# Design review: an antibody Fv against a PqqD family chaperone

The binder covers a glutamate-rich helix, the loop that follows it and parts of the neighbouring helices on its target, a bacterial PqqD family chaperone of lasso peptide biosynthesis.

Target sequence: MTRKLAIYQASNVVAVKDQVSSDLEGESVILHLKSGTYYGLNDVGASIWNLIQEPKKVSELREAILEEYEVEPEQCEREILELLQQLAAKELIEVKNEAVV

Starting Fv: VH: QVQLVQSGAEVKKPGASVKVSCKASGYTFTSYAIHWVRQAPGQGLEWMGRIIPSVNWIKYAPRLQDRVTMTRDTSTSTVYMELSSLRSEDTAVYYCARSPPGSGRYLDYWGQGTTVTVSS VL: DVVMTQSPLSLPVTLGQPASISCKSSQSLLNIYGYISLNWFQQRPGQSPRRLIYEISKRDSGVPDRFSGSGSGTDFTLKISRVEAEDVGVYYCMQKLNGRVTFGQGTRLEIK

Computed backbone of the complex, before any changes:
């Protein structure tokens, strides 16, 4: 069982460089180059994937998705974190947590 | 109080470009999307696209995507819309309008409009 | 690519009489979360547009209660129970689905 990575609203996430992705009718397909594994993303997941090609705070992702899609804020936050956990477990993203002073 | 103040009227020749500014005040600039909407004389409203300033996430209307560029400057709370390869049918009033995050309350405050005239 | 079709495009009305404007979408406006974003805007002569109705039927702040919105699926209606002189202008429906916005063609309301 893979250990769940700690991902918070203040966490920074970014897509790893060792992948190739393309859009298909508002969805994304990701090929993880080292494993040779394919991952599919729906429209909302594809939007998040495109945003994290550059480093983003999870809170910034939440605000952008809430503007883009009509969805309850609590559901939005839950689904973003679930997706990011899945991407992290597949080694498709890097997560950086800044030290709290 | 929320304000969106746009740059002044422009007169351009066909083939030129125009860049319209929209300066926001009275709210947290990075917390709201900015949309661009134009209206040709005697015609309806046409959505051109939107920018989410905090993440620089831009969507363009498909009909305009090859000619429109949207940018922002967070230090001056200003968004820009540039339309290239101008044609006479681009003569219109260009509006910026903001949208709060979430809910169905879109385009709650509008700029005053910027008249762009394209004449040969 | 959602098309919003308004009817009528021109609406002459006698003062004090009701008015009704139809807006029809080319596809369901229901998003994957079960919500519909359908709005109505008023543009008085020489002014920027003003939002009247959001979420199909909710009146914006300061909008008289003679304005009402209704509809479901692909068919939506704006009604004015008793038209006043200040209601002259163009009315637009607007949809937002998956971050993309389209307007209806507009309905010009005039006093005859």
């Amino acid at each position: 069982m893979t250990r769940k990575l700690a991902i918070y609203q203040a966490s920074n996430v970014v897509a790893v460089k060792d992948q190739v992705s393309s859009d298909l009718e508002g969805e994304s397909v990701i090929l993880h180059l080292k494993s040779g594994t394919y991952y599919g993303l729906n429209d909302v997941g594809a939007s998040i994937w495109n945003l994290i090609q550059e480093p983003k705070k999870v809170s910034e992702l939440r605000e952008a998705i809430l503007e883009e899609y009509e969805v309850e804020p609590e559901q939005c936050e839950r689904e973003i974190l679930e997706l990011l956990q899945q991407l992290a477990a597949k080694e498709l993203i890097e997560v950086k947590n800044e030290a709290v002073v | 109080q929320v304000q969106l103040v746009q740059s002044g009227a422009e007169v351009k020749k066909p083939g030129a470009s125009v860049k319209v500014s929209c300066k926001a005040s009275g709210y947290t600039f990075t917390s709201y999307a900015i949309h661009w909407v134009r209206q040709a004389p005697g015609q309806g409203l046409e959505w051109m696209g939107r920018i989410i300033p905090s993440v620089n996430w831009i969507k363009y209307a498909p009909r305009l995507q090859d000619r429109v560029t949207m940018t922002r400057d967070t230090s001056t709370s200003t968004v820009y819309m540039e339309l290239s390869s101008l044609r006479s049918e681009d003569t219109a009033v260009y509006y910026c309008a903001r949208s709060p995050p979430g809910s169905g309350r879109y385009l709650d405050y509008w700029g005053q409009g910027t008249t762009v005239t394209v004449s040969s | 690519d959602v098309v919003m079709t308004q009817s009528p495009l021109s609406l002459p009305v006698t003062l004090g009489q009701p008015a009704s404007i139809s807006c029809k979408s080319s596809q369901s406006l229901l998003n994957i979360y079960g919500y519909i974003s359908l709005n109505w805007f008023q543009q008085r002569p020489g002014q920027s547009p003003r939002r009247l109705i959001y979420e199909i039927s909710k009146r914006d702040s300061g909008v008289p209660d003679r304005f009402s919105g209704s509809g479901s699926g692909t068919d939506f209606t704006l009604k004015i129970s008793r038209v006043e002189a200040e209601d002259v202008g163009v009315y637009y429906c607007m949809q937002k689905l998956n971050g993309r916005v389209t307007f209806g063609q507009g309905t010009r309301l005039e006093i005859k």

All structures here are computed, so every effect on binding is a prediction, not a measurement. Numbering is sequential along each chain and follows no antibody scheme. Binder residues are marked VH or VL, and unmarked residues belong to the target. Each round modifies the incumbent, the best design so far, and is judged against it.

## 1. VH V55E and VH P101K

VH V55 in CDR-H2 rests against L51, K56 and E60, while VH P101 in CDR-H3 grazes L66 and E67. Substituting glutamate and lysine, respectively, makes predicted binding much weaker.

No reliable pose emerges. A carboxylate may be unwelcome between hydrophobic L51 and acidic E60, but the lysine could also contribute.

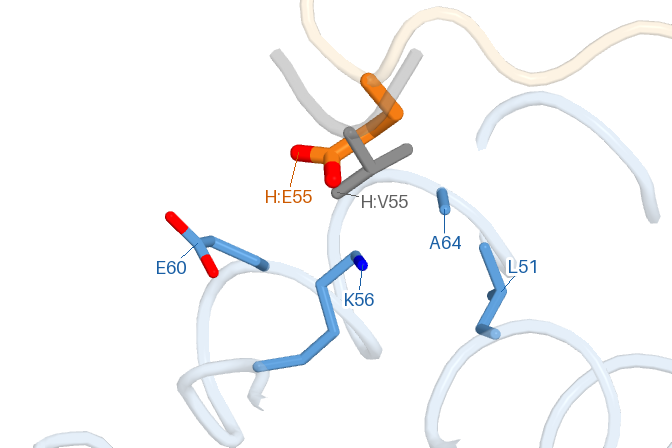
VH V55E, with the old side chain gray, the new one orange and target L51, K56, E60 and A64 blue. Throughout, dashed lines are the polar contacts of just the one model drawn; the text goes by what most predictions agree on, which may be fewer bonds.

## 2. VH R50K, VH W57K and VH S103Y

In CDR-H2, VH R50 forms a salt bridge with E68, and VH W57 lies across S47, L51, A64, I65 and E68. VH S103 in CDR-H3 brushes E70. With these substitutions, predicted affinity falls far below the incumbent's.

The variant cannot be placed with confidence. Losing the broad indole ring is a plausible cause, since a slender, charged lysine covers hydrophobic surface poorly.

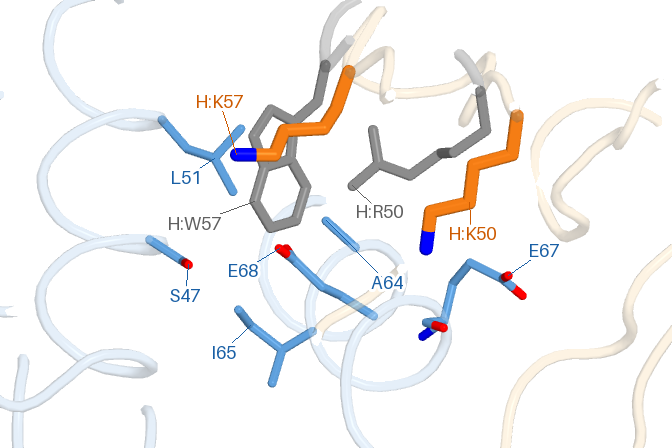
VH W57K and VH R50K beside target S47, L51, A64, I65, E67 and E68.

## 3. VL I32R

VL I32 in CDR-L1 makes only glancing contact with V44. Arginine here is a predicted improvement on the incumbent.

The new side chain forms a salt bridge with D43, apparently turning an underused position into a charge pair. The substitution is carried forward.

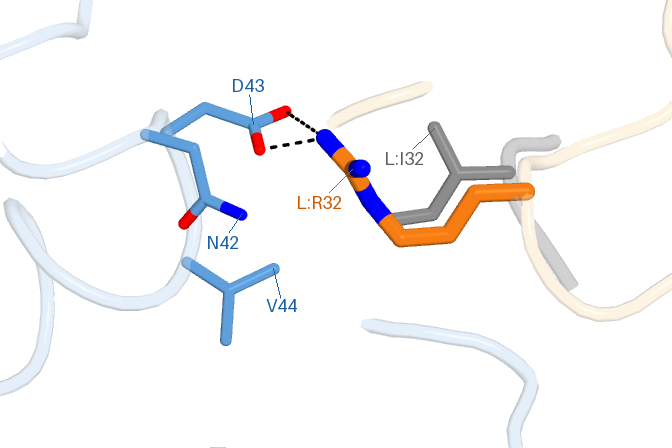
VL I32R beside target N42, D43 and V44.

## 4. VH S31D, VH G102R and VH S103R

VH S31 in CDR-H1 has no persistent contact. In CDR-H3, VH G102 skims L66 and E67, and VH S103 skims E70. Together the substitutions make modelled binding stronger.

VH R103 lies against E70 and forms a salt bridge with E72, while VH R102 only grazes L66 and VH D31 stays unengaged. Elsewhere, E67 gains a hydrogen bond from VH H35 and a salt bridge from VH R50, and VL E55 no longer sits near the like-charged E70. Better charge matching probably helps, though no substitution is isolated. All three are kept.

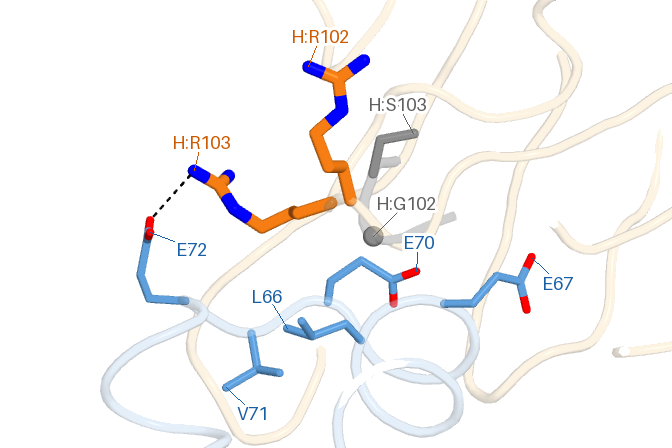
VH S103R and VH G102R with target L66, E67, E70, V71 and E72.

## 5. VH R105G and VH Y106T

Consider the far end of CDR-H3, where VH R105 has no lasting contact and VH Y106 rests on E70 and hydrogen-bonds to it. Shrinking both raises predicted affinity relative to the incumbent.

Neither new residue engages the target steadily. E67 trades its bonds with VH H35 and VH R50 for packing with VH P101 and a hydrogen bond from the VH A33 backbone, while VH R102 approaches the like-charged R62. These contacts do not clearly explain the gain; the loop may settle better. Both substitutions are kept.

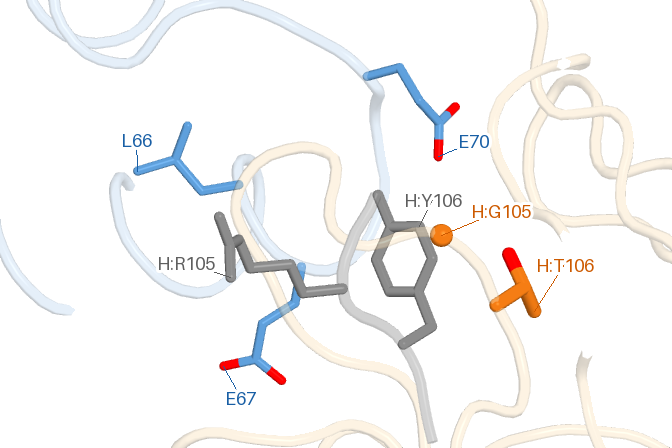
VH Y106T and VH R105G with target L66, E67 and E70.

## 6. VH T30K, VH V55D and VL S37R

VH T30 in CDR-H1 brushes E67, VH V55 sits on L51 and K56, and VL S37 in CDR-L1 meets E70. The combination is a large predicted regression from the incumbent.

No dependable pose results. As in round 1, an acid beside L51 is suspect, but the accompanying substitutions cloud the cause.

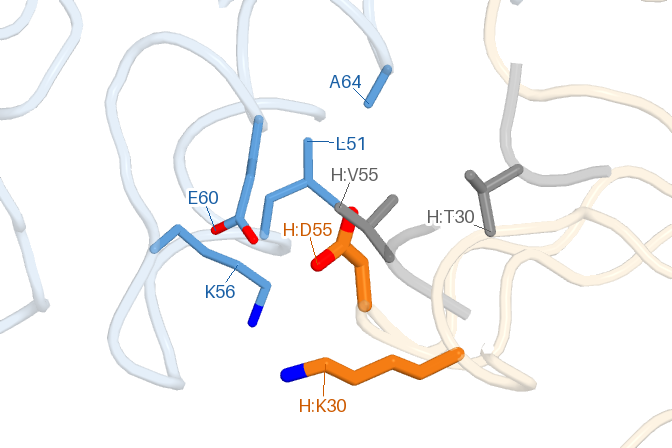
VH V55D and VH T30K with target L51, K56, E60 and A64.

## 7. VH D31E, VH R102S and VH R103S

VH D31 now grazes E67. VH R102, although near R62, forms a salt bridge with E63, lies on L66 and P73, and shares a backbone hydrogen bond with L66. VH R103 engages E70 and E72. The substitutions make predicted binding weaker.

VH S102 keeps the backbone bond and adds a hydrogen bond to the V71 backbone, but VH S103 hardly reaches the target and VH E31 has no steady contact. The lost salt bridges to E63 and E72 probably outweigh the new bond.

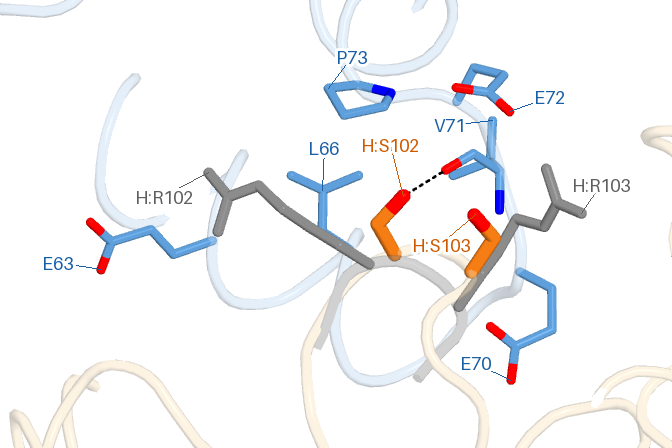
VH R102S and VH R103S with target E63, L66 and E70 through P73.

## 8. VH S54K, VH W57V and VL S37Y

VH S54 in CDR-H2 skims E67, VH W57 covers the patch around L51 and I65, and VL S37 touches E70. With all three replaced, computed affinity is lower than the incumbent's.

The pose shifts. VL Y37 meets E68 and Y69 and hydrogen-bonds to E70, while VH K54 brushes E63. VH V57 reaches only E60, and VH V55 leaves L51 and K56. The tyrosine's contacts seemingly cannot make up for uncovering the hydrophobic patch.

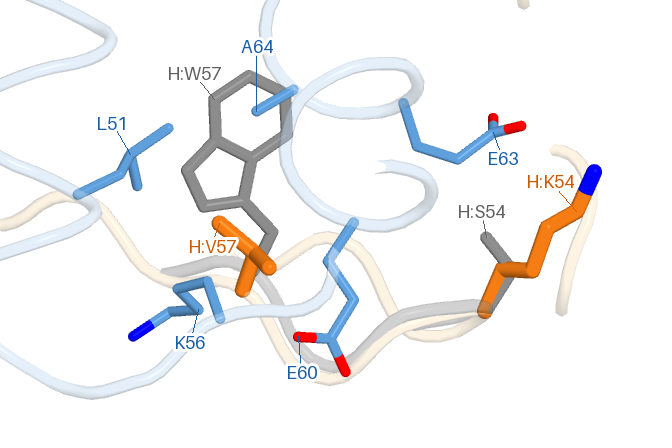
VH W57V and VH S54K, with the old binder laid onto the new pose, near target L51, K56, E60, E63 and A64.

## 9. VH R102Y

VH R102 pairs with E63 and lies along L66 and P73. Tyrosine here, with no other change, is a large predicted regression.

The ring contacts E70 through P73 and hydrogen-bonds to E72, but the E63 and L66 interactions disappear. VH I52 and VH P101 also lose their packing with E67, as does VH R103 with E70. Beyond removing a charge, the ring may pull the loop out of the position that serine preserves in round 7.

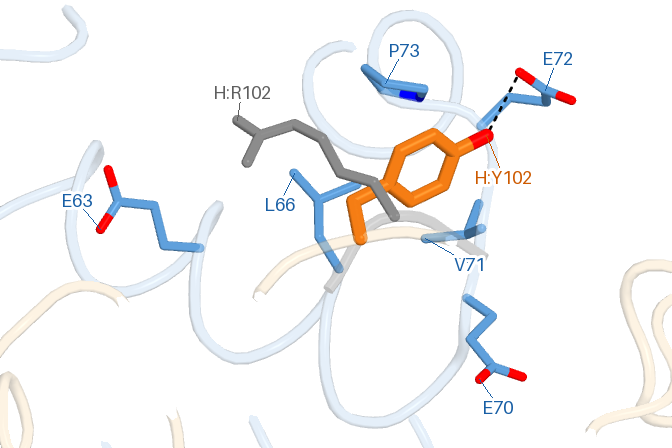
VH R102Y with target E63, L66 and E70 through P73.

## 10. VH K59T, VH R103N and VL G99A

E68 receives a salt bridge from VH K59 in CDR-H2 and a hydrogen bond from the backbone of VL G99 in CDR-L3. VH R103 rests on E70 and pairs with E72. These substitutions make expected binding much weaker.

VH T59 disengages, and VL A99 only brushes E68. VH N103 holds E70 through packing and a backbone hydrogen bond but loses E72, while VL K96 moves its salt bridge from E70 to E68. Removing positive charge from this acidic interface is the likely cost.

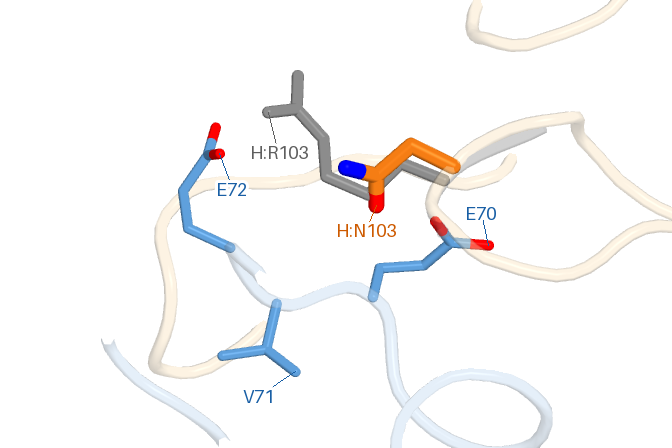
VH R103N beside target E70, V71 and E72.

## 11. VH R103K and VL R32H

Consider two arginines: VH R103 at E70 and E72, and VL R32, which touches N42 and pairs with D43. Replacing them lowers predicted affinity sharply.

VH K103 retains the E72 salt bridge, whereas VL H32 rests on V44 and loses D43. The hydrogen bonds from VH A33 to E67 and VL Y35 to E72 also vanish. Shorter, mostly neutral histidine may be the problem, but lysine is not thereby shown to be harmless.

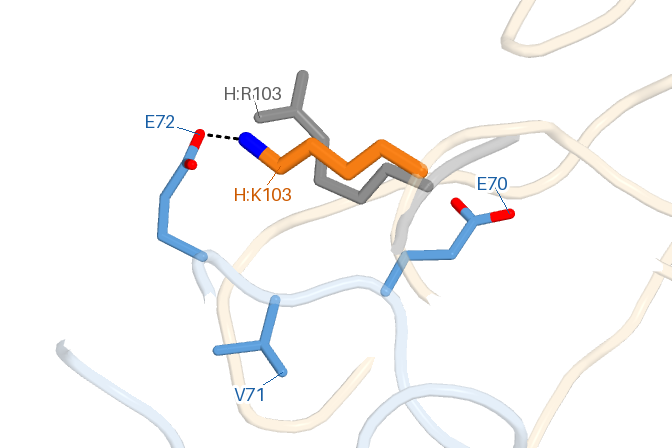
VH R103K beside target E70, V71 and E72.

## 12. VH K59T, VL Y33F and VL G99Y

VH K59 and VL G99 both hold E68. VL Y33 in CDR-L1 lies against V44, V71 and Q75 and hydrogen-bonds to E79. The set is a steep predicted regression from the incumbent.

The pose is too uncertain to read. Threonine cannot form the salt bridge, phenylalanine lacks the hydroxyl for E79, and tyrosine may crowd the glycine site; any of these could matter.

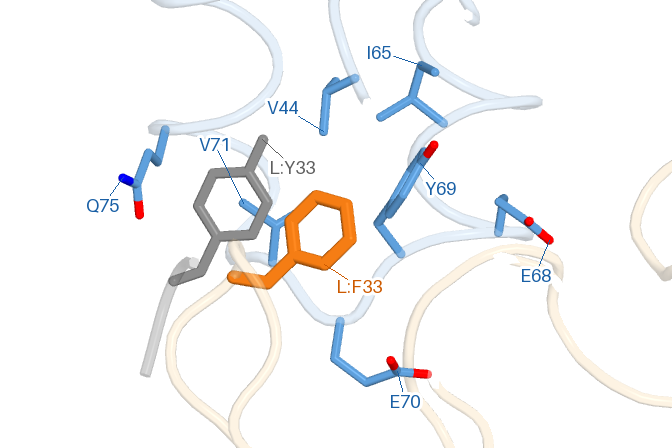
VL Y33F, with the variant laid onto the earlier design's pose, near target V44, I65, E68 through V71, and Q75.

## 13. VH R50L and VL Y35N

VH R50 pairs with E68, while VL Y35 in CDR-L1 spans E70, V71 and E72 and hydrogen-bonds to E72. The substitutions make modelled binding far weaker.

No trustworthy placement is found. Losing a charge partner for the helix together with aromatic cover for the loop may be responsible.

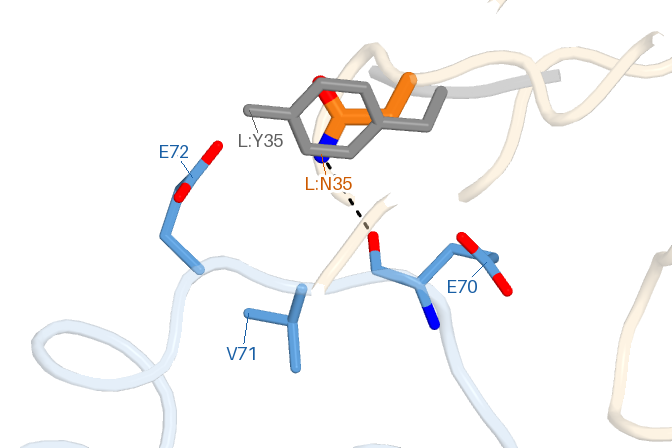
VL Y35N beside target E70, V71 and E72.

## 14. VH Y32R, VH V55G and VH P101E

VH Y32 in CDR-H1 grazes E67, VH V55 covers L51 and K56, and VH P101 sits against E67. Relative to the incumbent, this variant's predicted affinity is greatly lowered.

VH R32 and VH E101 find no steady partner, and VH G55 merely skims E60. Although E67 gains hydrogen bonds from VH S99 and VL K96, VH W57 loses I65 and VH R102 loses E63. Reduced packing and another acid near an acidic surface plausibly combine here.

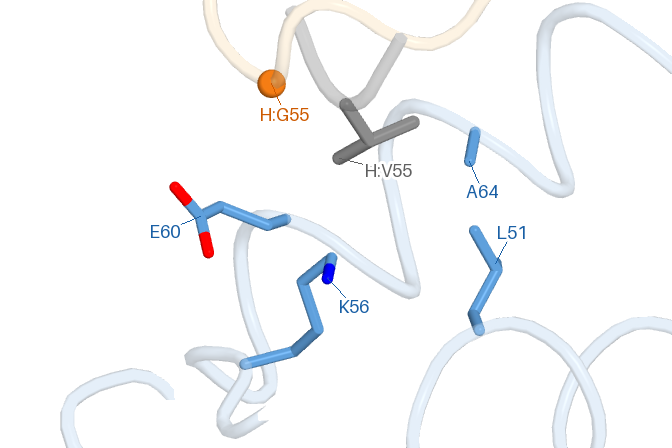
VH V55G with target L51, K56, E60 and A64.

## 15. VH R50N and VH I52V

In CDR-H2, VH R50 forms its salt bridge with E68 and VH I52 leans on E67. Shortening both is a large computed regression.

VH N50 hydrogen-bonds to E68, VH V52 touches A64, E67 and E68, and VH R102 slips off P73. Since valine still packs, exchanging the salt bridge for a neutral hydrogen bond seems the likelier cause, though it is not tested alone.

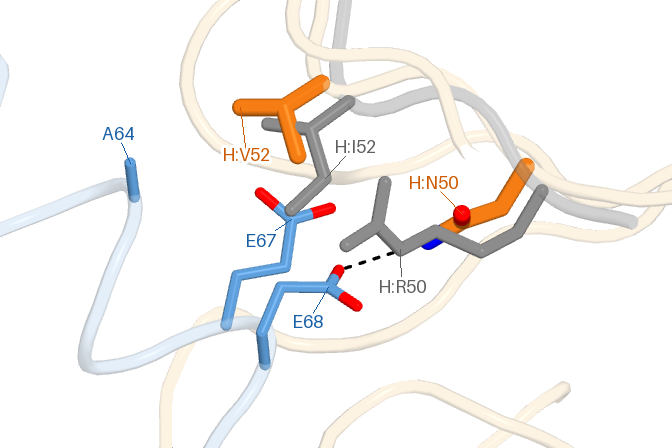
VH I52V and VH R50N with target A64, E67 and E68.

## The resulting design and what the target favors

The best design is the incumbent from round 5, predicted to bind far better than the start, with a confidently modelled interface. It carries VL I32R, VH S31D, VH G102R, VH S103R, VH R105G and VH Y106T.

Final Fv: VH: QVQLVQSGAEVKKPGASVKVSCKASGYTFTDYAIHWVRQAPGQGLEWMGRIIPSVNWIKYAPRLQDRVTMTRDTSTSTVYMELSSLRSEDTAVYYCARSPPRRGGTLDYWGQGTTVTVSS VL: DVVMTQSPLSLPVTLGQPASISCKSSQSLLNRYGYISLNWFQQRPGQSPRRLIYEISKRDSGVPDRFSGSGSGTDFTLKISRVEAEDVGVYYCMQKLNGRVTFGQGTRLEIK

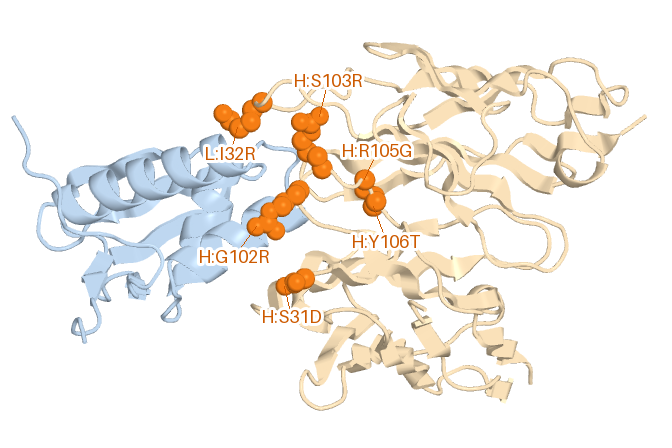
The final complex, with the target pale blue, the binder pale orange and side chains that differ from the start as orange spheres.

The predictions favor long, positive side chains that reach particular acids: VL R32 for D43, VH R102 for E63, VH R103 for E72, VH R50 and VH K59 for E68, and VL K96 for E70. Only the first two are supported by single substitutions; the rest are inferred from contacts and combined changes.

They also favor hydrophobic cover around L51 from VH W57 and VH V55, and the rings and hydroxyls of VL Y33 and VL Y35 around V71, E72 and E79. Small residues at VH 105 and VH 106 help as a pair, while VH A33 and VL G99 supply backbone hydrogen bonds to E67 and E68.

The models disfavor tyrosine at VH 102, as well as combinations that put an acid or glycine at VH 55, replace VH W57 or VH R50, or remove established salt bridges. Adding positive charge elsewhere does not rescue the variants that give up hydrophobic packing.